The target is a DUF4304 domain-containing protein from Bacillota, and the sequence used here may be a single domain of it. Its site comprises the N-terminal segment, one face of a helix, and a neighbouring strand with the loop that follows it.

Target sequence: MELNKTEEMAMKIIRELRGHMKNKIGSSEINNVVDDNNHRAFSINFQAYNYFCILLNYDRGRIGCSIQYGEKSFIGLENSQKWYEQADFDIFCKELQEQLELRIPDKFLEANGWK

The starting design is a 91-residue minibinder: NKIERELVKFLDELKIKNPVDNDYELYIPRYPDKVHVILAFTAKRGGVEIPGGAEISVPSSDASDDKILKKLKKATKKAVKKTVKELKKLQ

Predicted structure:
């Protein structure tokens, strides 16, 4: 089985999210894949905390996250505009968790065993 | 979802005759014009394990769940057979 580098990057990100955040990460989809010589891009749509739909974008080395808020509204996360090659996934996932949990009711987190 | 439910059922049947682990990873990278489907699995026996994988590609216009499942099941059987053969060489 031979995968292109763009697909391997997307799969690695999903594995890192699942490894660090465990059951806080739900289903995921890899969308809008571009794998050209000078242009790699993709999106990962995933559920987080059974509460949010998250859009993770990678485009030519830049990685960022936004929350889908409402039917067609998105909110960019503060840690969302980093260079992929400089990203530390331990820190990335920790910051993502902090930002998302601030936006989730404590009772909901407690009900799922996350607080 | 129908792909995941039918795939789990199919993989359970394959495990009856093959040393394949229960932990599968399913990825469906979507391009504008095609859908790539990737199933990653592990073959394991006697303390030895090796990775295996199956992949298919279908045009986006032809990417119904039923067509994906049919092609993926065929590719997975082939990939498991190949991977188990490689596992036996290590024992």
């Amino acid at each position: 089985m031979e995968l292109n580098k763009t697909e391997e990057m997307a799969m690695k990100i999903i594995r890192e999210l699942r490894g660090h955040m465990k059951n806080k990460i739900g289903s995921s989809e890899i969308n809008n894949v571009v794998d050209d010589n000078n242009h790699r891009a993709f999106s990962i749509n995933f559920q987080a905390y059974n509460y949010f739909c998250i859009l993770l974008n990678y485009d030519r080395g830049r990685i960022g996250c936004s929350i889908q808020y409402g039917e067609k509204s998105f909110i960019g996360l503060e840690n969302s505009q980093k260079w992929y090659e400089q990203a530390d996934f331990d820190i990335f996932c920790k910051e993502l968790q902090e930002q998302l949990e601030l936006r989730i009711p404590d009772k909901f987190l407690e009900a799922n065993g996350w607080k | 979802n129908k792909i995941e439910r039918e795939l789990v059922k199919f993989l359970d049947e394959l495990k009856i005759k093959n040393p394949v682990d229960n932990d599968y990873e399913l990825y469906i990278p979507r391009y504008p014009d095609k859908v790539h489907v990737i199933l990653a699995f592990t073959a394991k026996r006697g303390g030895v394990e090796i990775p295996g994988g199956a992949e298919i590609s279908v045009p986006s216009s032809d990417a119904s769940d039923d067509k994906i499942l049919k092609k993926l099941k065929k590719a997975t059987k082939k990939a498991v057979k190949k991977t188990v053969k490689e596992l036996k060489k290590l024992q």

All structures and binding effects described here come from computational prediction, and none has been measured. Every change is made in the binder, and each mutant is compared with the template, the best design up to that point.

In the starting model, the binder's first strand sets Glu25, Tyr27 and Pro29 against the target helix, while its Arg30 pairs with the target backbone. Tyr31 follows in a binder loop, and the second and third strands lie by the target's N-terminal region.

Leucine in place of Ala40 raises predicted affinity by a large margin. The alanine, on the binder's second strand, has no lasting contact with the target, whereas leucine reaches target Met1. Binder Ile38 gives up its contact with target Met11, but the longer nonpolar side chain against Met1 appears to more than compensate. This mutant becomes the template.

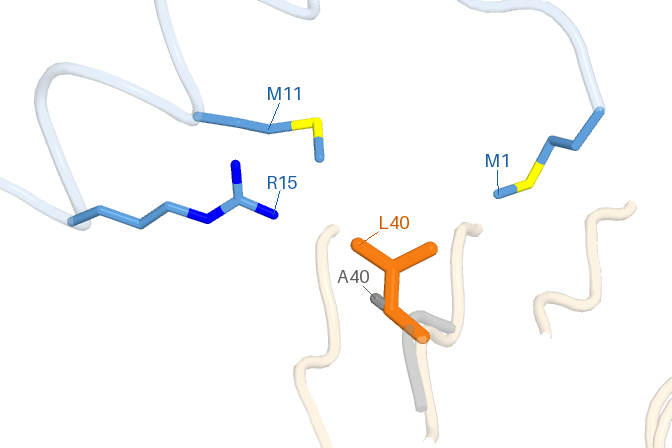
Leucine in place of Ala40, with the old side chain in gray, the new one in orange, and target Met1, Met11 and Arg15 in blue. The close-ups each come from a single predicted structure, whose polar contacts are dashed; the text counts only contacts that most of the models share.

With lysine in place of His36, the modelled complex appears about as stable as the template's. The histidine, also on the second strand, hydrogen-bonds to target Glu7; lysine lies against the same glutamate and forms a salt bridge. One polar interaction seems to replace another of similar worth, and the template stays as it is.

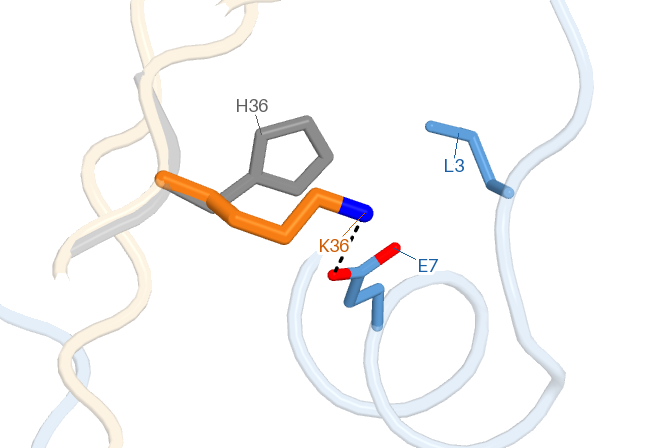
Lysine in place of His36, beside target Leu3 and Glu7.

The affinity prediction for proline in place of Glu55 is a decline from the template. Either residue at this third-strand position rests against target Met1. Nearby, binder Ile38 trades target Met1 for Met11, and binder Ser57 picks up Met1. Proline lacks a backbone amide hydrogen and fits strands poorly, so the rearrangement may reflect strain in the sheet.

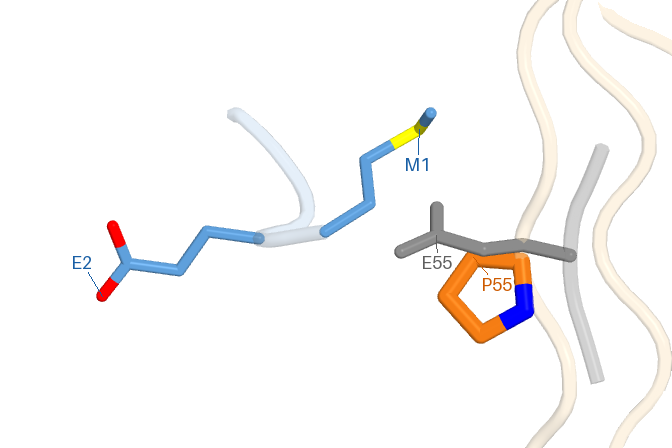
Proline in place of Glu55, beside target Met1 and Glu2.

Leucine in place of Ile28 leaves predicted affinity essentially unchanged. Both first-strand residues only graze target Ile30, so exchanging one isomer for the other probably alters little at the interface. The template keeps its isoleucine.

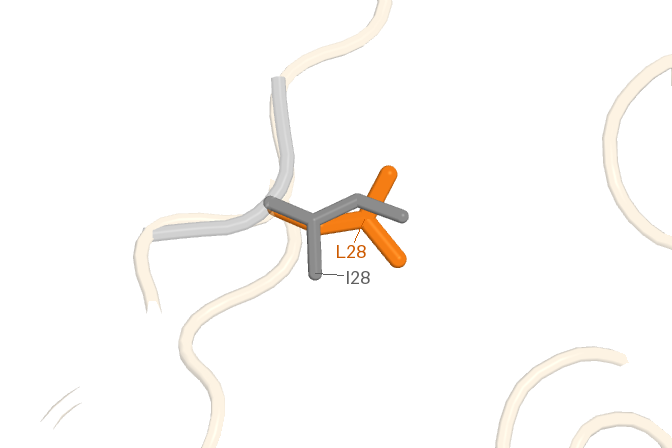
Leucine in place of Ile28, with no target residue near enough to be drawn.

Carrying aspartate in place of Glu25, glutamate in place of Arg30 and serine in place of Leu40, the complex is predicted to be far less stable. In the template, these positions supply a salt bridge to target Arg15, backbone hydrogen bonds to target Ile30, Asn32 and Val33, and contact with target Met1, respectively. The mutant cannot be placed reliably on the target, so its contacts are unknown and the loss cannot be assigned to one change.

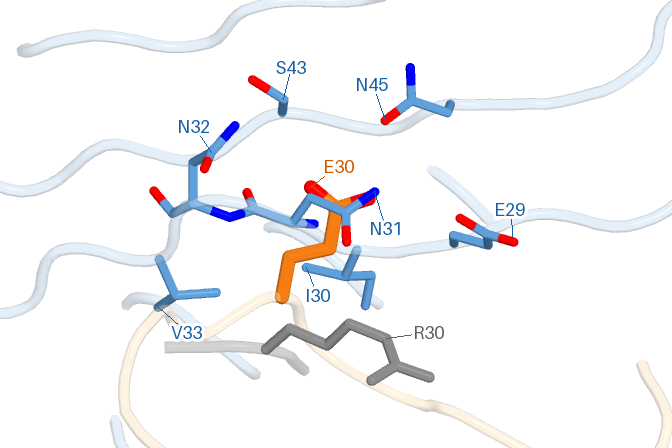
Glutamate in place of Arg30, overlaid on the template's pose near target Glu29, Ile30, Asn31, Asn32 and Val33.

For valine in place of Arg30, computed affinity shows a steep decline. Valine keeps the backbone hydrogen bonds to target Ile30, Asn32 and Val33, but loses the arginine's contact with target Asn31. Although valine generally suits strands, backbone pairing alone seems insufficient here, which suggests that the arginine side chain contributes in its own right.

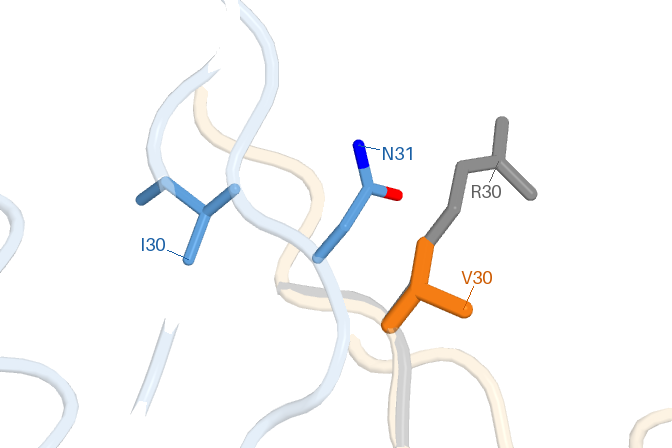
Valine in place of Arg30, beside target Ile30 and Asn31.

Together, arginine in place of Pro32, leucine in place of Ala54 and aspartate in place of Glu55 lower predicted affinity sharply. The loop proline brushes target Val33, while arginine finds no stable partner. Binder position 54 remains at the fringe of target Met1, and Asp55 stays against that methionine while adding a hydrogen bond to the backbone of target Glu2. These contacts do not explain so large a loss; a less rigid loop is one possibility.

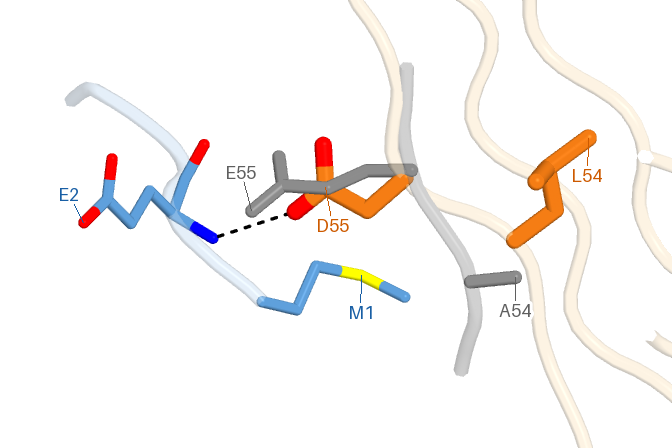
Aspartate in place of Glu55 and leucine in place of Ala54, beside target Met1 and Glu2.

With methionine in place of Arg30, the modelled complex appears much less stable than the template's. As with valine, the backbone hydrogen bonds survive and the contact with target Asn31 disappears. Methionine is long and flexible, so reach alone is unlikely to be the requirement, and arginine's charged guanidinium group may be what matters.

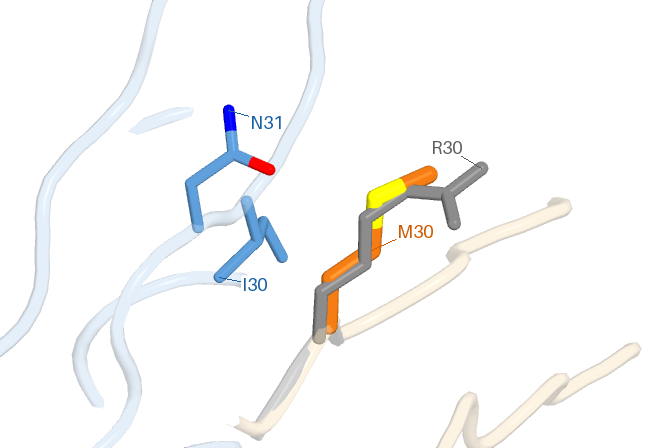
Methionine in place of Arg30, beside target Ile30 and Asn31.

Expected affinity with valine in place of Pro29 shows no real departure from the template. Valine sits against target Glu7 and Ile30, as proline does. Binder Ile28 gains a backbone hydrogen bond to target Ile30, and both it and binder Arg30 meet target Glu29. In exchange, Arg30 loses its backbone bonds to target Asn32 and Val33, and binder Tyr31 no longer rests against target Glu7. The gains and losses appear to cancel, and the change is not retained.

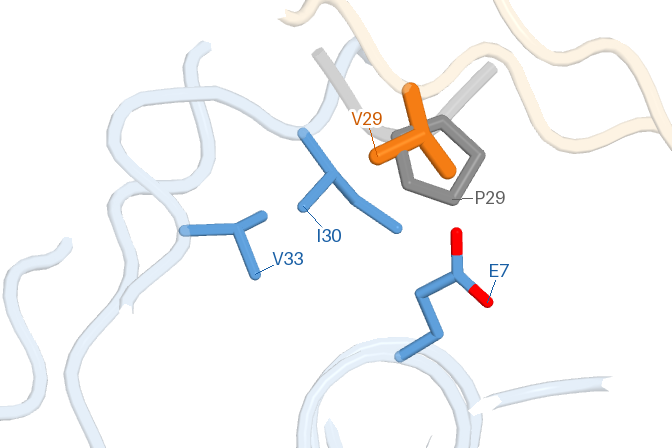
Valine in place of Pro29, beside target Glu7, Ile30 and Val33.

Combining leucine in place of Ile28, glutamate in place of Arg30 and arginine in place of Ile38 greatly lowers predicted affinity. No dependable binding arrangement emerges. The leucine is neutral on its own, which points toward the other changes. One reverses the charge beside the target strand, and the other puts a charge where isoleucine meets the nonpolar target residues Met1 and Leu3.

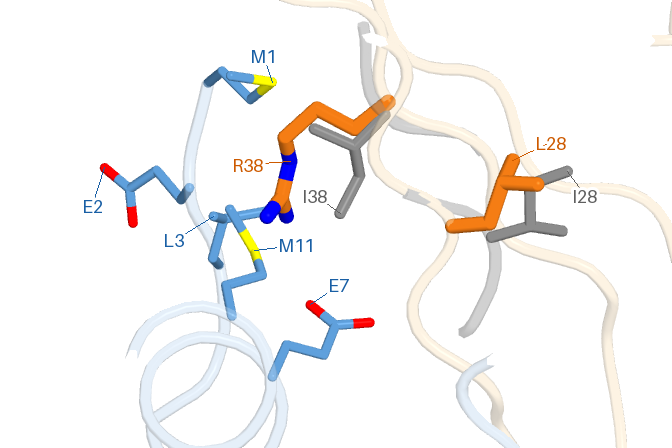
Arginine in place of Ile38 and leucine in place of Ile28, overlaid on the template's pose near target Met1, Glu2, Leu3, Glu7 and Met11.

Carrying lysine in place of Pro29, lysine in place of Arg30 and alanine in place of Leu40, the complex is computed to be far less stable. Its geometry is too uncertain to yield contacts. Alanine undoes the favorable extension toward target Met1, which plausibly accounts for part of the loss, but the effects of the two lysines cannot be separated from it.

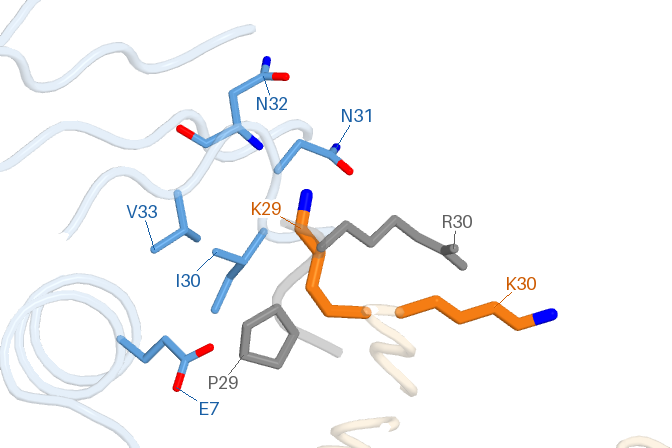
Lysines in place of Pro29 and Arg30, beside target Glu7, Ile30, Asn31, Asn32 and Val33.

The prediction for histidine in place of Glu25 is a decline in affinity. Glutamate forms a salt bridge with Arg15 on the target helix, whereas histidine holds no persistent contact. Losing the negative charge opposite that arginine is the likely cause.

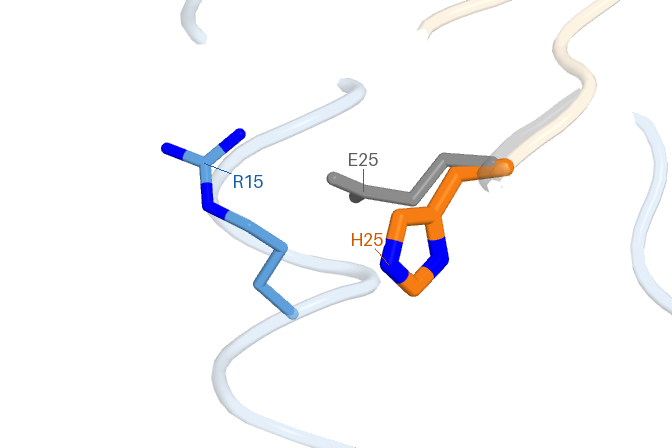
Histidine in place of Glu25, beside target Arg15.

Phenylalanine in place of Tyr31 lowers predicted affinity severely. The loop tyrosine hydrogen-bonds to target Asn4 and Glu7 and lies against target Glu7 and Val33, while the mutant has no trustworthy placement. Because phenylalanine keeps the ring and lacks only the hydroxyl, hydrogen bonding through that group probably anchors this part of the interface.

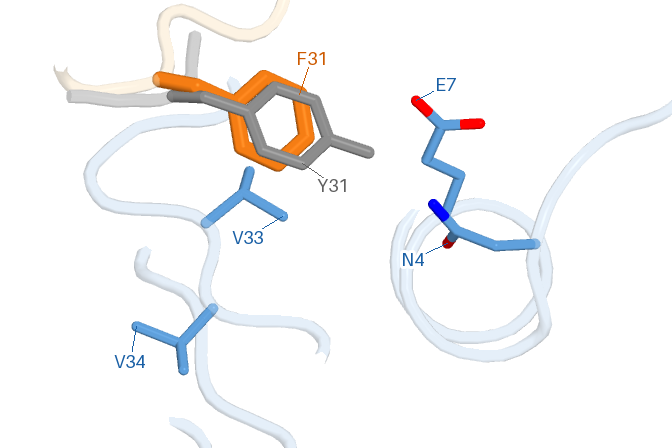
Phenylalanine in place of Tyr31, overlaid on the template's pose near target Asn4, Glu7, Val33 and Val34.

With asparagine in place of Tyr27, tyrosine in place of Pro29 and asparagine in place of Arg30, the modelled complex appears far less stable. Binder Tyr27 covers target Met11, Ile14 and Ile30 and hydrogen-bonds to target Arg15; asparagine scarcely reaches that nonpolar patch. The binder shifts, its Tyr29 adding a hydrogen bond to the backbone of target Glu7 and its Asn30 adding others to target Glu29, Ile30 and Asn31. These polar gains apparently cannot offset the combined removal of the Tyr27 ring and the arginine.

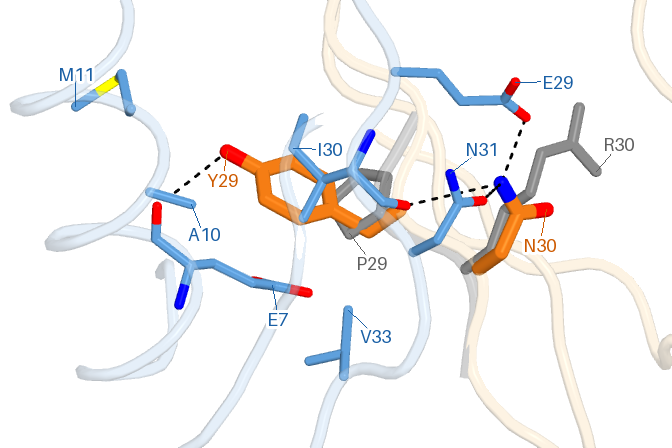
Asparagine in place of Arg30 and tyrosine in place of Pro29, beside target Glu7, Ala10, Met11, Glu29, Ile30, Asn31 and Val33.

For lysine in place of Ile28, glutamate in place of Leu40 and arginine in place of Ala54, computed affinity falls far below the template's. The mutant's position on the target is unresolved. Binder Ile28 and Ala54 make only marginal contacts in the template, so a charge replacing the leucine against target Met1 is a reasonable suspect, though it is not tested alone.

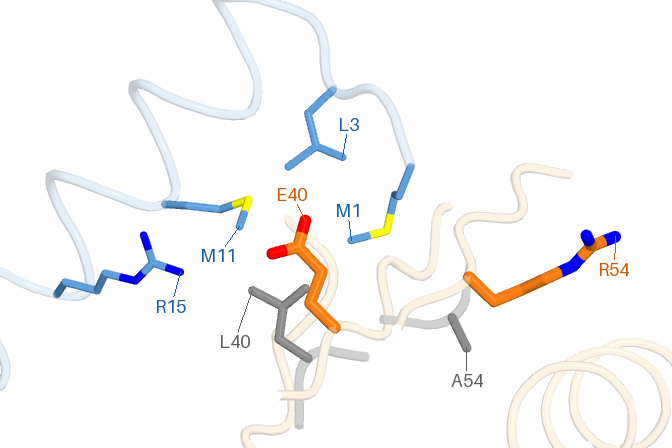
Glutamate in place of Leu40 and arginine in place of Ala54, overlaid on the template's pose near target Met1, Leu3, Met11 and Arg15.

Together, isoleucine in place of Asn22, phenylalanine in place of Pro29 and lysine in place of His36 raise predicted affinity. Phenylalanine keeps the proline's contacts with target Glu7 and Ile30 and extends to target Met11 and Val33. Lysine forms a salt bridge with target Glu7 and a hydrogen bond to the backbone of target Glu2, while binder position 22 has no regular partner before or after. Elsewhere, binder Asn1 meets target Ser27, binder Ile28 touches target Glu29 and pairs with the backbone of target Ile30, and binder Arg30 loses its backbone bond to target Val33.

Since the lysine alone is neutral, fuller nonpolar burial by the ring is a plausible explanation, but no mutant isolates it. All three changes pass into the new template.

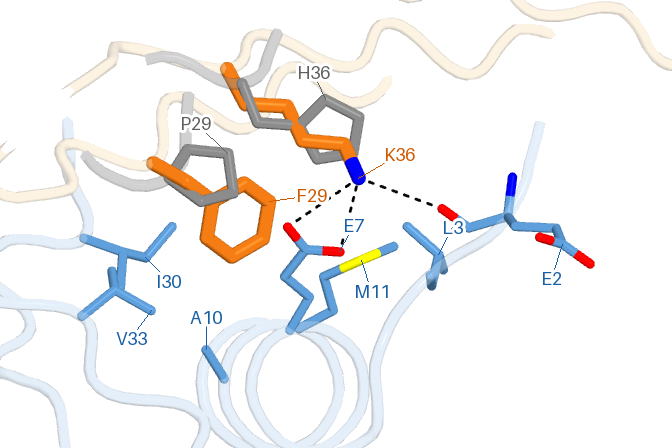
Phenylalanine in place of Pro29 and lysine in place of His36, beside target Glu2, Leu3, Glu7, Ala10, Met11, Ile30 and Val33.

Carrying alanine in place of Ile28, asparagine in place of Phe29 and lysine in place of Arg30, the complex is predicted to be much less stable than the new template's. No reliable model of its contacts results. In the template, this stretch pairs with the target strand and fills the space beside the helix, and its Arg30 forms a salt bridge with target Glu29. Lysine preserves the charge, but that seems insufficient when the guanidinium group and two bulky nonpolar side chains go together.

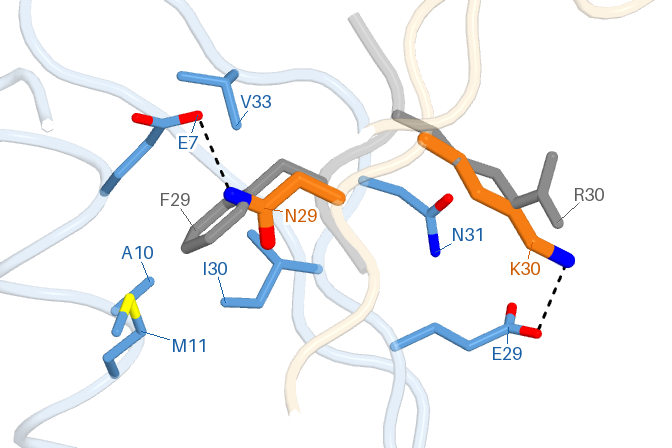
Lysine in place of Arg30 and asparagine in place of Phe29, beside target Glu7, Ala10, Met11, Glu29, Ile30, Asn31 and Val33.

The affinity prediction for isoleucine in place of Asp21, arginine in place of Glu25 and isoleucine in place of Thr76 is a decline. Binder positions 21, on the first strand, and 76, on the second helix, make no sustained target contact in either design. Arginine abolishes the salt bridge to target Arg15, and binder Tyr27 also loses its hydrogen bond to that residue, while binder Glu4 takes over from Asn1 against target Ser27. The result agrees with the histidine mutant in suggesting that position 25 needs an acid, although the isoleucines may contribute.

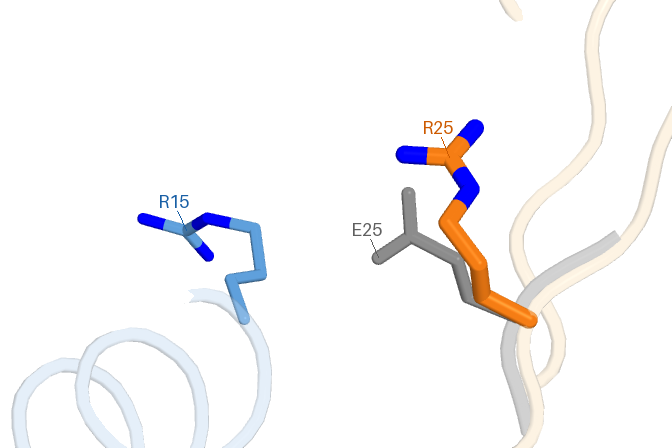
Arginine in place of Glu25, beside target Arg15.

The best design overall carries isoleucine in place of Asn22, phenylalanine in place of Pro29, lysine in place of His36 and leucine in place of Ala40. It is predicted to bind far better than the starting design, and its interface is modelled with confidence.

Final sequence: NKIERELVKFLDELKIKNPVDIDYELYIFRYPDKVKVILLFTAKRGGVEIPGGAEISVPSSDASDDKILKKLKKATKKAVKKTVKELKKLQ

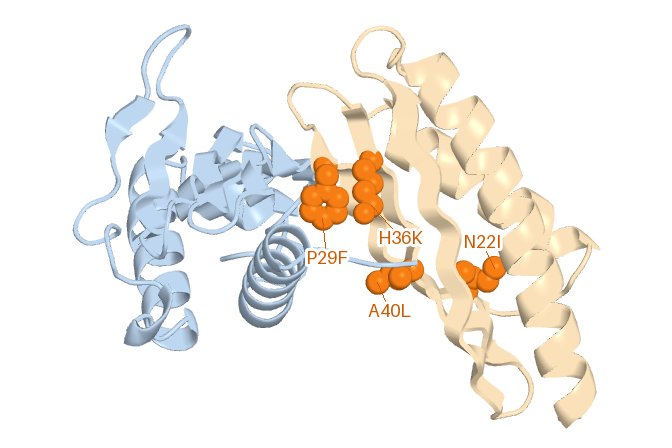
The whole final complex, with the target in pale blue, the binder in pale orange, and side chains that differ from the start as orange spheres.

Against this target, the predictions favor a binder strand that pairs with the target backbone at Ile30 and Asn32 while covering the adjacent nonpolar surface. Binder Tyr27 and Phe29 provide that cover over target Met11, Ile14, Ile30 and Val33, although the phenylalanine's benefit is seen only alongside other changes. On the second strand, nonpolar side chains suit the target's N-terminus, with binder Ile38 against Met1 and Leu3 and binder Leu40 giving the clearest single gain.

The favored polar residues on the binder are a glutamate at 25 facing target Arg15, an arginine at 30 beside target Glu29 and Asn31, and a tyrosine at 31 bonding to target Asn4 and Glu7. Either histidine or lysine at 36 can serve target Glu7. The predictions argue against removing the Tyr31 hydroxyl, replacing Arg30 with a nonpolar residue, losing the acid at 25, putting proline at 55, or leaving position 40 too small to reach target Met1.